A protein that offers the edge of a β-strand poses a chemical problem: its backbone needs hydrogen-bond partners, while the greasy and charged side chains around it need suitable neighbours of their own. The target here, a bacterial GAF domain-containing protein, offers such an edge from Ser86 to Asp91. All structures and outcomes below come from computation, and none has been measured in a laboratory.

The target sequence is: MNRYAELLEEVRGILGRENRAEDKMQGVASLLHDNVEGFDCVAFFLLEPDHRRQLLLGPQAGEGIDPGSLVVGQGICGQVAEHGISIVVDDVTEELNYVTGHPNTRSEMVLPIYRSGQVEAELDINSFRLARFGSDDRMFLEEVCLLLTDQV

The starting design, a 64-residue minibinder, is: PFILRLRRNDAHLEPLAPLIQRLAEEAPIGDGEFTFETPHYRIAFRVDSDRGEIDIISIEPKPD

A model of the two together, with the target as the first chain:
């Protein structure tokens, strides 16, 4: 069983043990950060209840991020929330006008997480390495987000 | 489903928003390199259906 397959089994274990959505997300964030080199900031964002205009920082692991106001439709996270399409940036520069939570971020991937057919959360991974997210990483992270369907 | 891959993020994502919306509504049909235009920008992108990826090649402002 390869390393990502082992981690997926651990994700399933977390989801089976934890009852609260926040605890599920925290466990997954910690698991990913602690076990995957280059996943330097692992964070969940949650759509603002009711109006769905903003994303709120939820559970996170690794180096803390400090996002400013995250508005649906703006920046990487906002586009993922609005349209449900995952986005990878291979080279994040310091002059980026998009919301990034960490000054050392060199690459980033954001994936949507669904509840009842709507995007309700996002997994946001910041790496201090350039081009950190290849095909194997994408497939793994998509499976993690699929397992979190209706769990957030 | 497709993911969007940006090689560099030298500019605002805002020029990409109409393309992202278009792709969210209609999956690309064929592989290759394409151009998408808005009033202010010309966006070149590549579709790789086997990998499920859309690679943004360039975002160029149009002359005023």
């Amino acid at each position: 069983m390869n390393r990502y397959a082992e981690l997926l089994e651990e994700v399933r274990g977390i989801l089976g043990r934890e009852n609260r959505a926040e605890d599920k997300m925290q466990g997954v964030a910690s698991l990913l950060h602690d076990n995957v080199e280059g996943f330097d900031c692992v964070a969940f964002f949650l759509l603002e209840p009711d109006h769905r205009r903003q994303l709120l920082l939820g559970p996170q692991a690794g180096e803390g991020i400090d996002p400013g106001s995250l508005v649906v439709g703006q920046g990487i996270c906002g586009q993922v929330a609005e349209h449900g399409i995952s986005i990878v940036v291979d080279d994040v520069t310091e002059e980026l006008n998009y919301v990034t939570g960490h000054p050392n971020t060199r690459s980033e991937m954001v994936l949507p997480i669904y509840r009842s057919g709507q995007v309700e959360a996002e997994l946001d991974i910041n790496s201090f390495r350039l081009a950190r997210f290849g095909s194997d990483d994408r497939m793994f992270l998509e499976e993690v987000c699929l397992l979190l369907t209706d769990q957030v | 489903p497709f993911i969007l891959r940006l090689r560099r993020n030298d500019a605002h994502l805002e020029p990409l928003a109409p393309l992202i919306q278009r792709l969210a509504e209609e999956a690309p049909i064929g592989d290759g390199e394409f151009t998408f235009e808005t009033p202010h920008y010309r966006i070149a992108f590549r579709v790789d259906s086997d990998r499920g990826e859309i690679d943004i090649i360039s975002i160029e402002p149009k002359p005023d």

The binder lays its first strand along that edge and rests a helix near target Gly75, Ile76, Gln79 and His83. Every residue mentioned with a number of 75 or above is the target's; the rest are the binder's.

What happens with Leu4Gly, Leu6Ala and Gln21Arg together? Both strand leucines hydrogen-bond to the target's edge through their backbones, with Leu4 against Ile87 and Leu6 against Val89. In the helix, Gln21 touches His83.

Result: The mutant ranks far lower, and no reliable bound arrangement emerges. Losing both leucines plausibly strips the strand of its hydrophobic support, though the three effects cannot be separated.

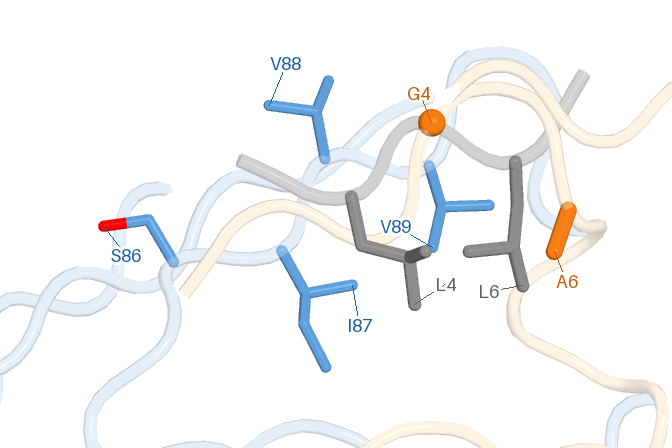
Leu4Gly and Leu6Ala laid onto the earlier pose beside target Ser86 to Val89, with old side chains gray, new ones orange and target residues blue. Dashes in these pictures mark polar contacts in a single prediction; the text goes by what most predictions agree on, which may be fewer bonds.

How does Arg8Lys fare? Binder Arg8, in the loop after the strand, lies against target Asp91.

Result: The substitution is predicted to be tolerated, without gain. Lysine keeps the contact, suggesting that either long, positive side chain serves.

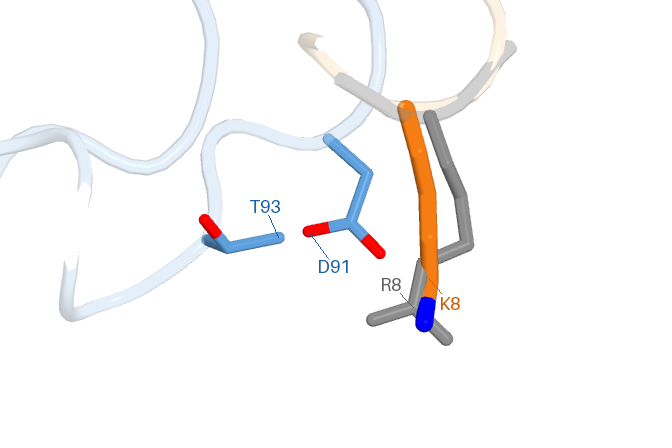
Arg8Lys with target Asp91 and Thr93.

What does Ala17Ile do in the binder's helix? The alanine only grazes target Gln79 and His83.

Result: It is predicted to be severely damaging. Ile17 contacts Gln79, as does Glu14, but Leu13 leaves Gly75 and Ile76, and Asn9 leaves Val89. The branched side chain probably wedges the helix out of position.

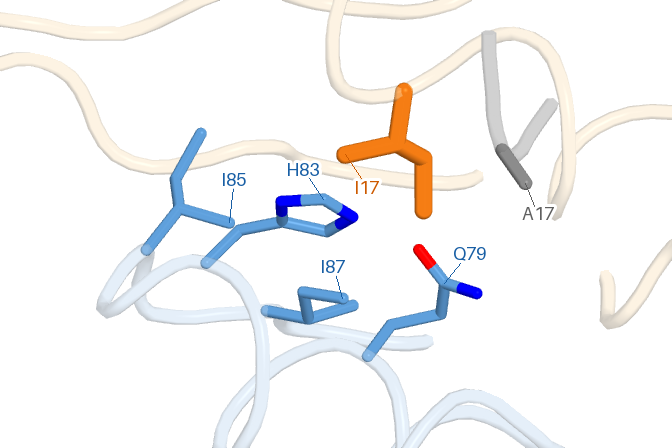
Ala17Ile with target Gln79, His83, Ile85 and Ile87.

What follows from Leu6Ala, Leu13Tyr and Arg51Lys? Leu6 covers target Val89, Leu13 meets Gly75 and Ile76, and loop residue Arg51 hydrogen-bonds to Ser135 and, through its backbone, Arg138.

Result: This mutant ranks lower. Ala6 retains its backbone bonds but loses Val89, Tyr13 trades Gly75 for Val89, and Lys51 loses Ser135. Any of these could contribute.

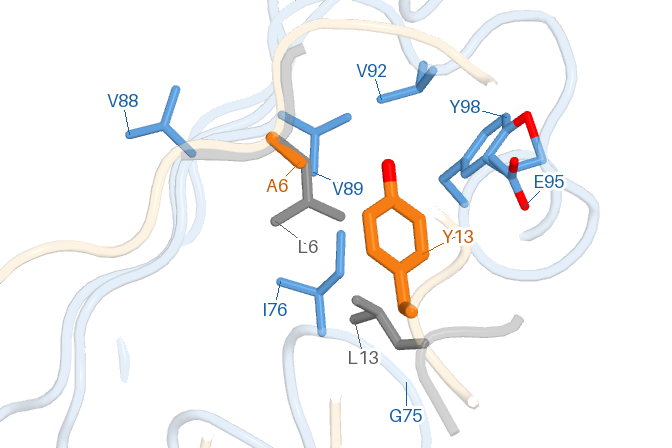
Leu13Tyr and Leu6Ala near target Gly75, Ile76 and Val89.

And Leu6Phe alone? The leucine sits on target Val89, its backbone paired with Val88 and Asp90.

Result: Predicted binding weakens. Phe6 keeps those contacts and adds Ile87, and Arg7 gains a salt bridge to Asp90, but Asn9 comes off Val89. The ring may fit this space less well despite touching more.

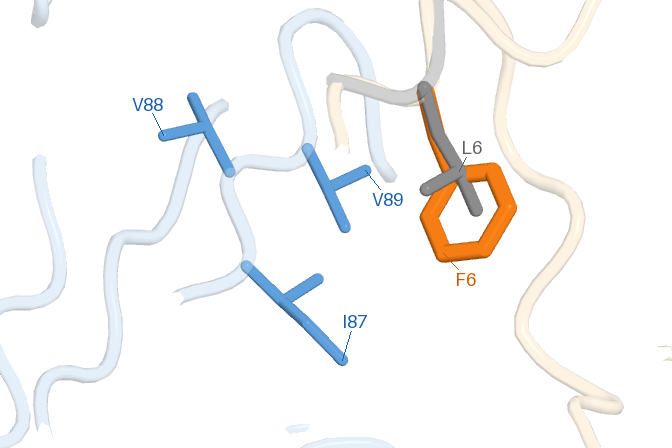
Leu6Phe with target Ile87, Val88 and Val89.

What about Ile3Met? This strand residue of the binder leans on target Ser86 and Arg138.

Result: The ranking is essentially unchanged. Met3 holds both partners and adds Val88, so the position appears to accept different hydrophobic shapes.

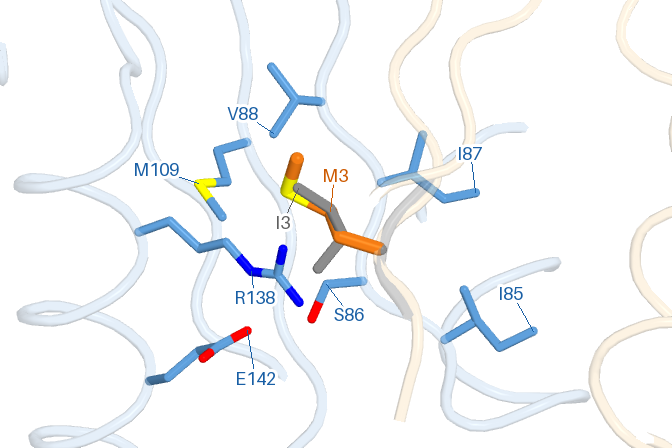
Ile3Met near target Ser86, Val88 and Arg138.

How does Leu13Met compare? From the binder's helix, Leu13 nestles against target Gly75 and Ile76.

Result: The mutant ranks higher and becomes the running best. Met13 keeps both contacts and extends to Gln79. Its flexible, unbranched chain probably follows this surface more closely.

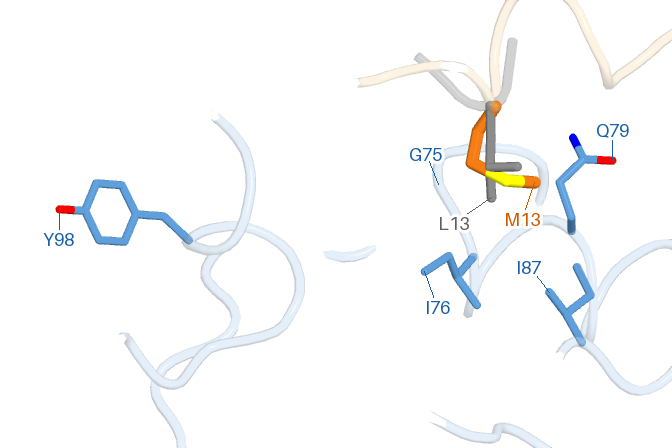
Leu13Met near target Gly75, Ile76 and Gln79.

What if Ile3Val, Arg8Lys and Ile20Ala are added? Ile3 touches target Ser86 and Arg138, Arg8 touches Asp91, and helix residue Ile20 spans Gln79 and His83.

Result: The combination is predicted to weaken binding. Val3 and Lys8 keep their partners, but Ala20 loses Gln79, and Met13 slips from Gly75 and Gln79. Looser helix packing is a likely cause, although Ile20Ala is not tested alone.

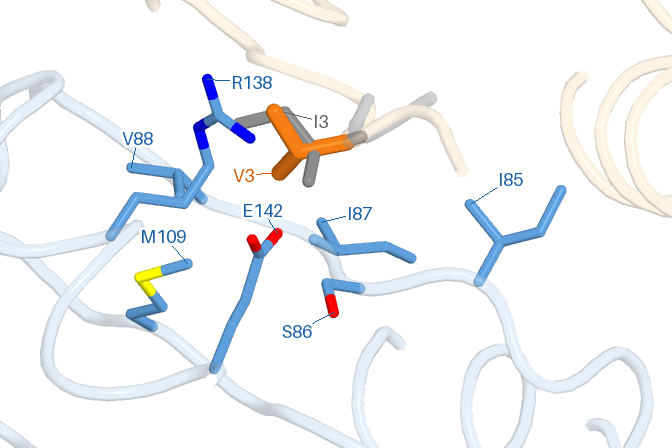
Ile3Val near target Ser86, Ile87 and Arg138.

How do Leu6Tyr, Arg8Ala and Gly52Asp fare? Leu6 rests on target Val89, Arg8 on Asp91, and the backbone of strand residue Gly52 bonds to Arg138.

Result: They rank below the running best. Tyr6 and Asp52 preserve the old contacts, but Ala8 has no lasting partner, Arg7 loses its backbone bond to Asp91, and Asn9 leaves Val89. That last loss echoes Leu6Phe, suggesting that a ring at position 6 unsettles the loop, though the other substitutions may contribute.

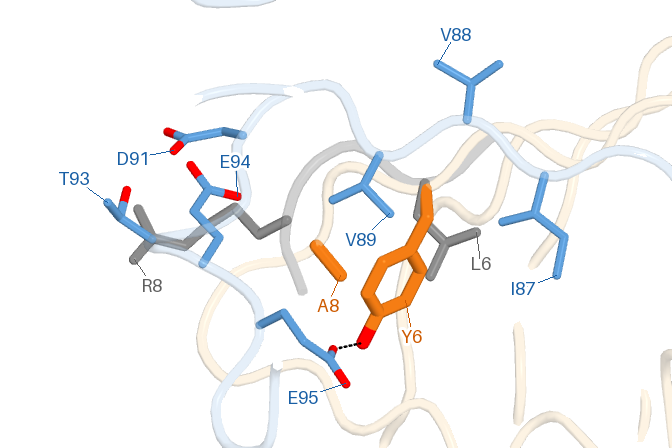
Leu6Tyr and Arg8Ala near target Val89, Asp91 and Thr93.

What does Gly52Arg change? The binder's glycine has only its backbone bond to target Arg138.

Result: The mutant ranks about level. Arg52 forms a salt bridge with Glu142 but loses the backbone bond and brings positive charge close to Arg138. Gain and cost may cancel.

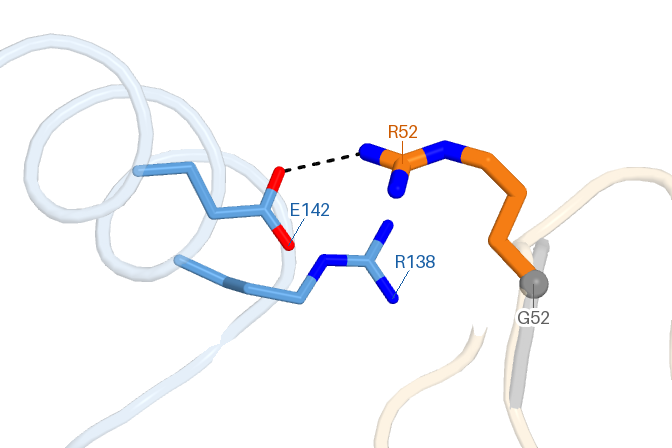
Gly52Arg with target Arg138 and Glu142.

What about Leu4Ala? Binder Leu4 covers target Ile87, while its backbone pairs with Ser86 and Val88.

Result: This substitution is predicted to be damaging. The backbone bonds survive, but the Ile87 contact disappears and Ile20 leaves Gln79. Strand pairing apparently needs more hydrophobic bulk beside it than a methyl group supplies.

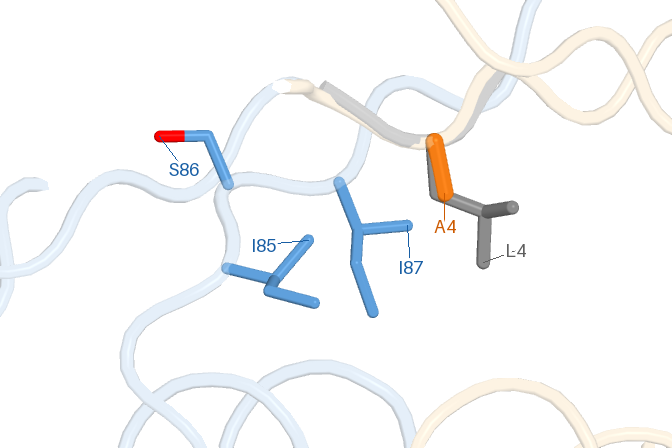
Leu4Ala with target Ile85, Ser86 and Ile87.

What comes of Arg7Pro, Asn9Met and Pro18Ala? Loop residues Arg7 and Asn9 bond to the backbone of target Asp91, and Asn9 also touches Val89 and bonds through its backbone to Thr93. Pro18, in the helix, has no regular partner.

Result: The trio is predicted to be advantageous, and all three join Met13 in the running best. Pro7 and Met9 keep the Asp91 bonds, Met9 covers Val89, Val92 and Leu96, and Ala18 stays clear of the target. Phe2 now pairs with Ser86, while Met13 gives up Gln79. Methionine may bury the hydrophobic patch better and proline may stiffen the loop, but no single substitution can be credited.

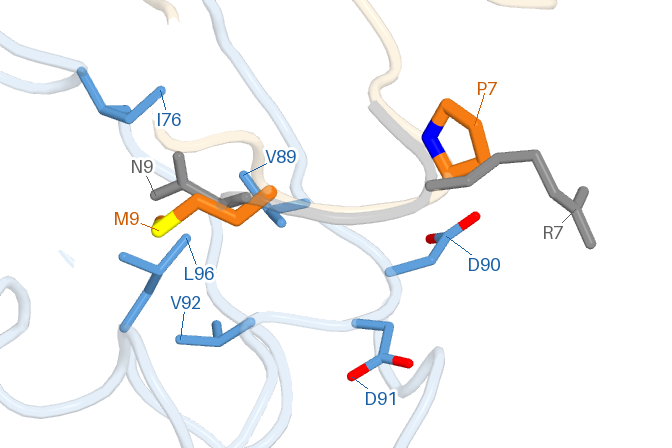
Asn9Met and Arg7Pro near target Val89, Asp91, Val92 and Leu96.

How do Leu4Ile, Leu6Met and Arg51Glu compare with that design? The leucines lie on target Ile87 and Val89, and Arg51 bonds to Ser135 close to the like-charged Arg138.

Result: The mutant ranks lower. Ile4 and Met6 keep the strand's contacts, while Glu51 only brushes Ser135. These contacts alone do not identify the cause.

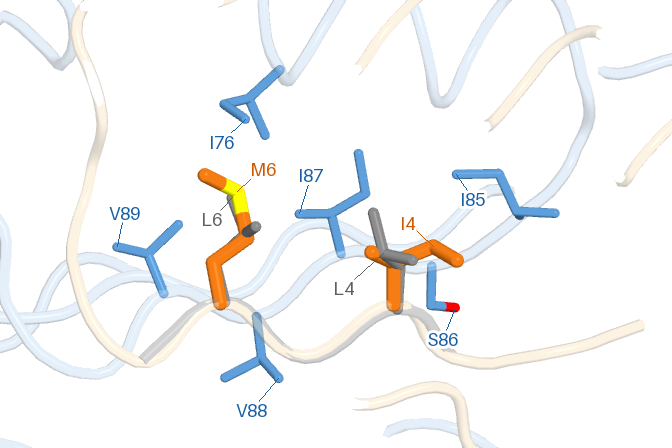
Leu6Met and Leu4Ile beside target Ile85 to Val89.

What does Arg51Glu do by itself? It reverses the charge of the binder residue that bonds to target Ser135.

Result: Predicted binding hardly changes. Losing the hydrogen bond may be offset by relief of repulsion from Arg138. The previous drop therefore seems to stem from the strand substitutions.

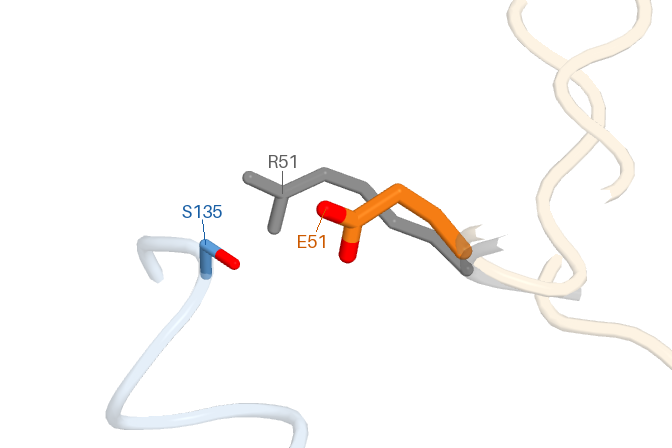
Arg51Glu with target Ser135.

What if Leu4Ile and Leu6Met come with Arg8Lys? The leucines contact target Ile87 and Val89, and Arg8 now touches both Asp91 and Thr93.

Result: The mutant falls below the running best, although all three positions keep their partners. Since Arg8Lys was tolerated earlier, suspicion again falls on the strand pair.

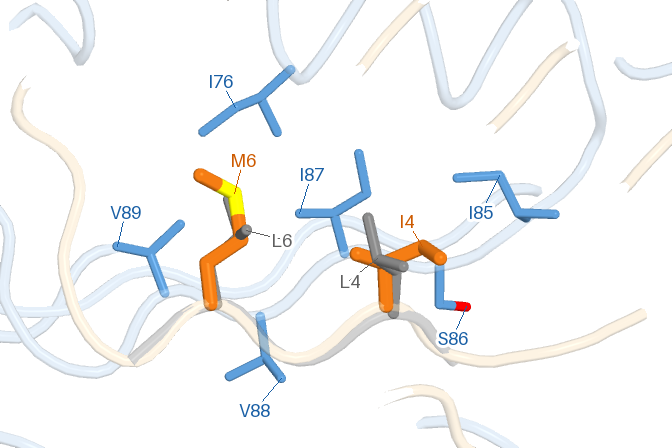
Leu6Met and Leu4Ile near target Ile76, Ile87 and Val89.

And with Ala11Pro instead? Besides Leu4Ile over target Ile87 and Leu6Met over Val89, this replaces a loop alanine that skims Leu96.

Result: The set is predicted to weaken binding. Pro11 settles against Leu96 and Met6 stays on Val89, but Ile4 loses Ile87. The added loop contact evidently does not compensate for the altered strand.

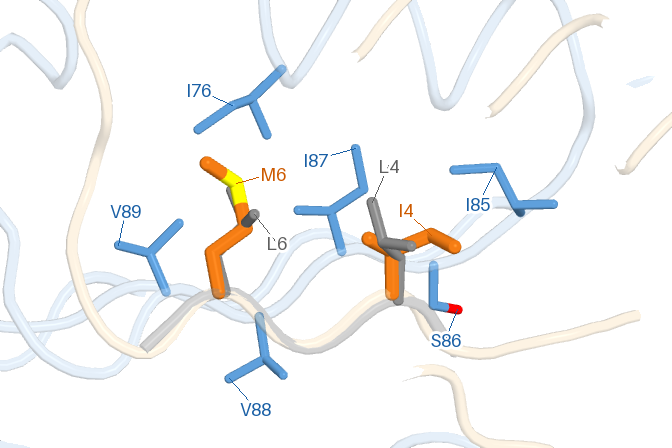
Leu6Met and Leu4Ile with target Ile76 and Ile85 to Val89.

What does Leu4Ile do alone? The binder's leucine contacts target Ile87 and pairs with Ser86 and Val88.

Result: It is predicted to be tolerated, and the running best stands. Ile4 keeps the backbone bonds but loses Ile87, and Phe2 leaves Ile85. Because alanine also loses Ile87 yet ranks lower, bulk may matter more than that particular contact. Leu6Met, alone or combined with Ile4, becomes the likelier source of the preceding drops.

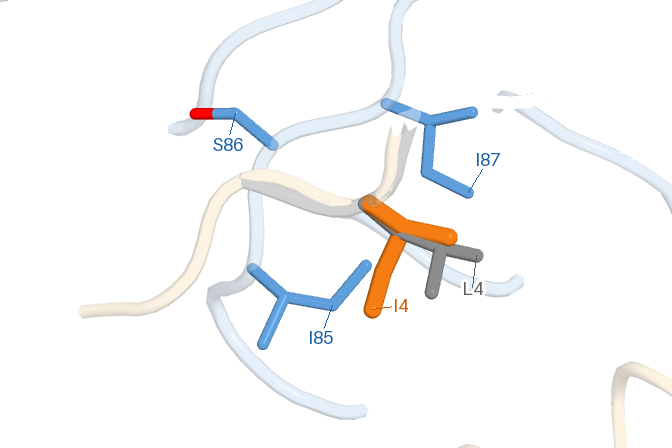
Leu4Ile with target Ile85, Ser86 and Ile87.

The overall best design carries Arg7Pro, Asn9Met, Leu13Met and Pro18Ala. It ranks higher than the start, and its interface is predicted with confidence.

Its sequence is: PFILRLPRMDAHMEPLAALIQRLAEEAPIGDGEFTFETPHYRIAFRVDSDRGEIDIISIEPKPD

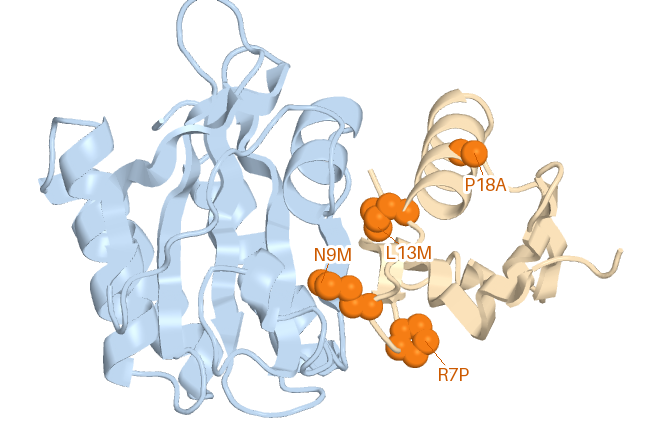
The final complex, with the target pale blue, the binder pale orange and side chains that differ from the start as orange spheres.

For this target, the predictions favor a binder strand and loop whose backbone pairs with Ser86, Val88, Asp90 and Asp91, backed by well-fitted aliphatic side chains. Binder position 4 suits leucine or isoleucine. Position 6 suits leucine over Val89, as every mutant that replaces it ranks lower. Methionine is favored at 13, against Gly75 and Ile76, and at 9, over Val89, Val92 and Leu96, in company with Pro7 and Ala18. The helix appears to need a small residue at 17 and probably a larger hydrophobic one at 20, against Gln79 and His83.

Position 3 accepts isoleucine or methionine, and position 8 arginine or lysine. The salt bridges from Arg5 to Asp90 and Glu53 to Arg138 are present in the final design but untested, while charge changes at 51 or 52 alone bring no predicted gain. The predictions argue against shrinking the strand's leucines, putting a ring at position 6, or crowding position 17.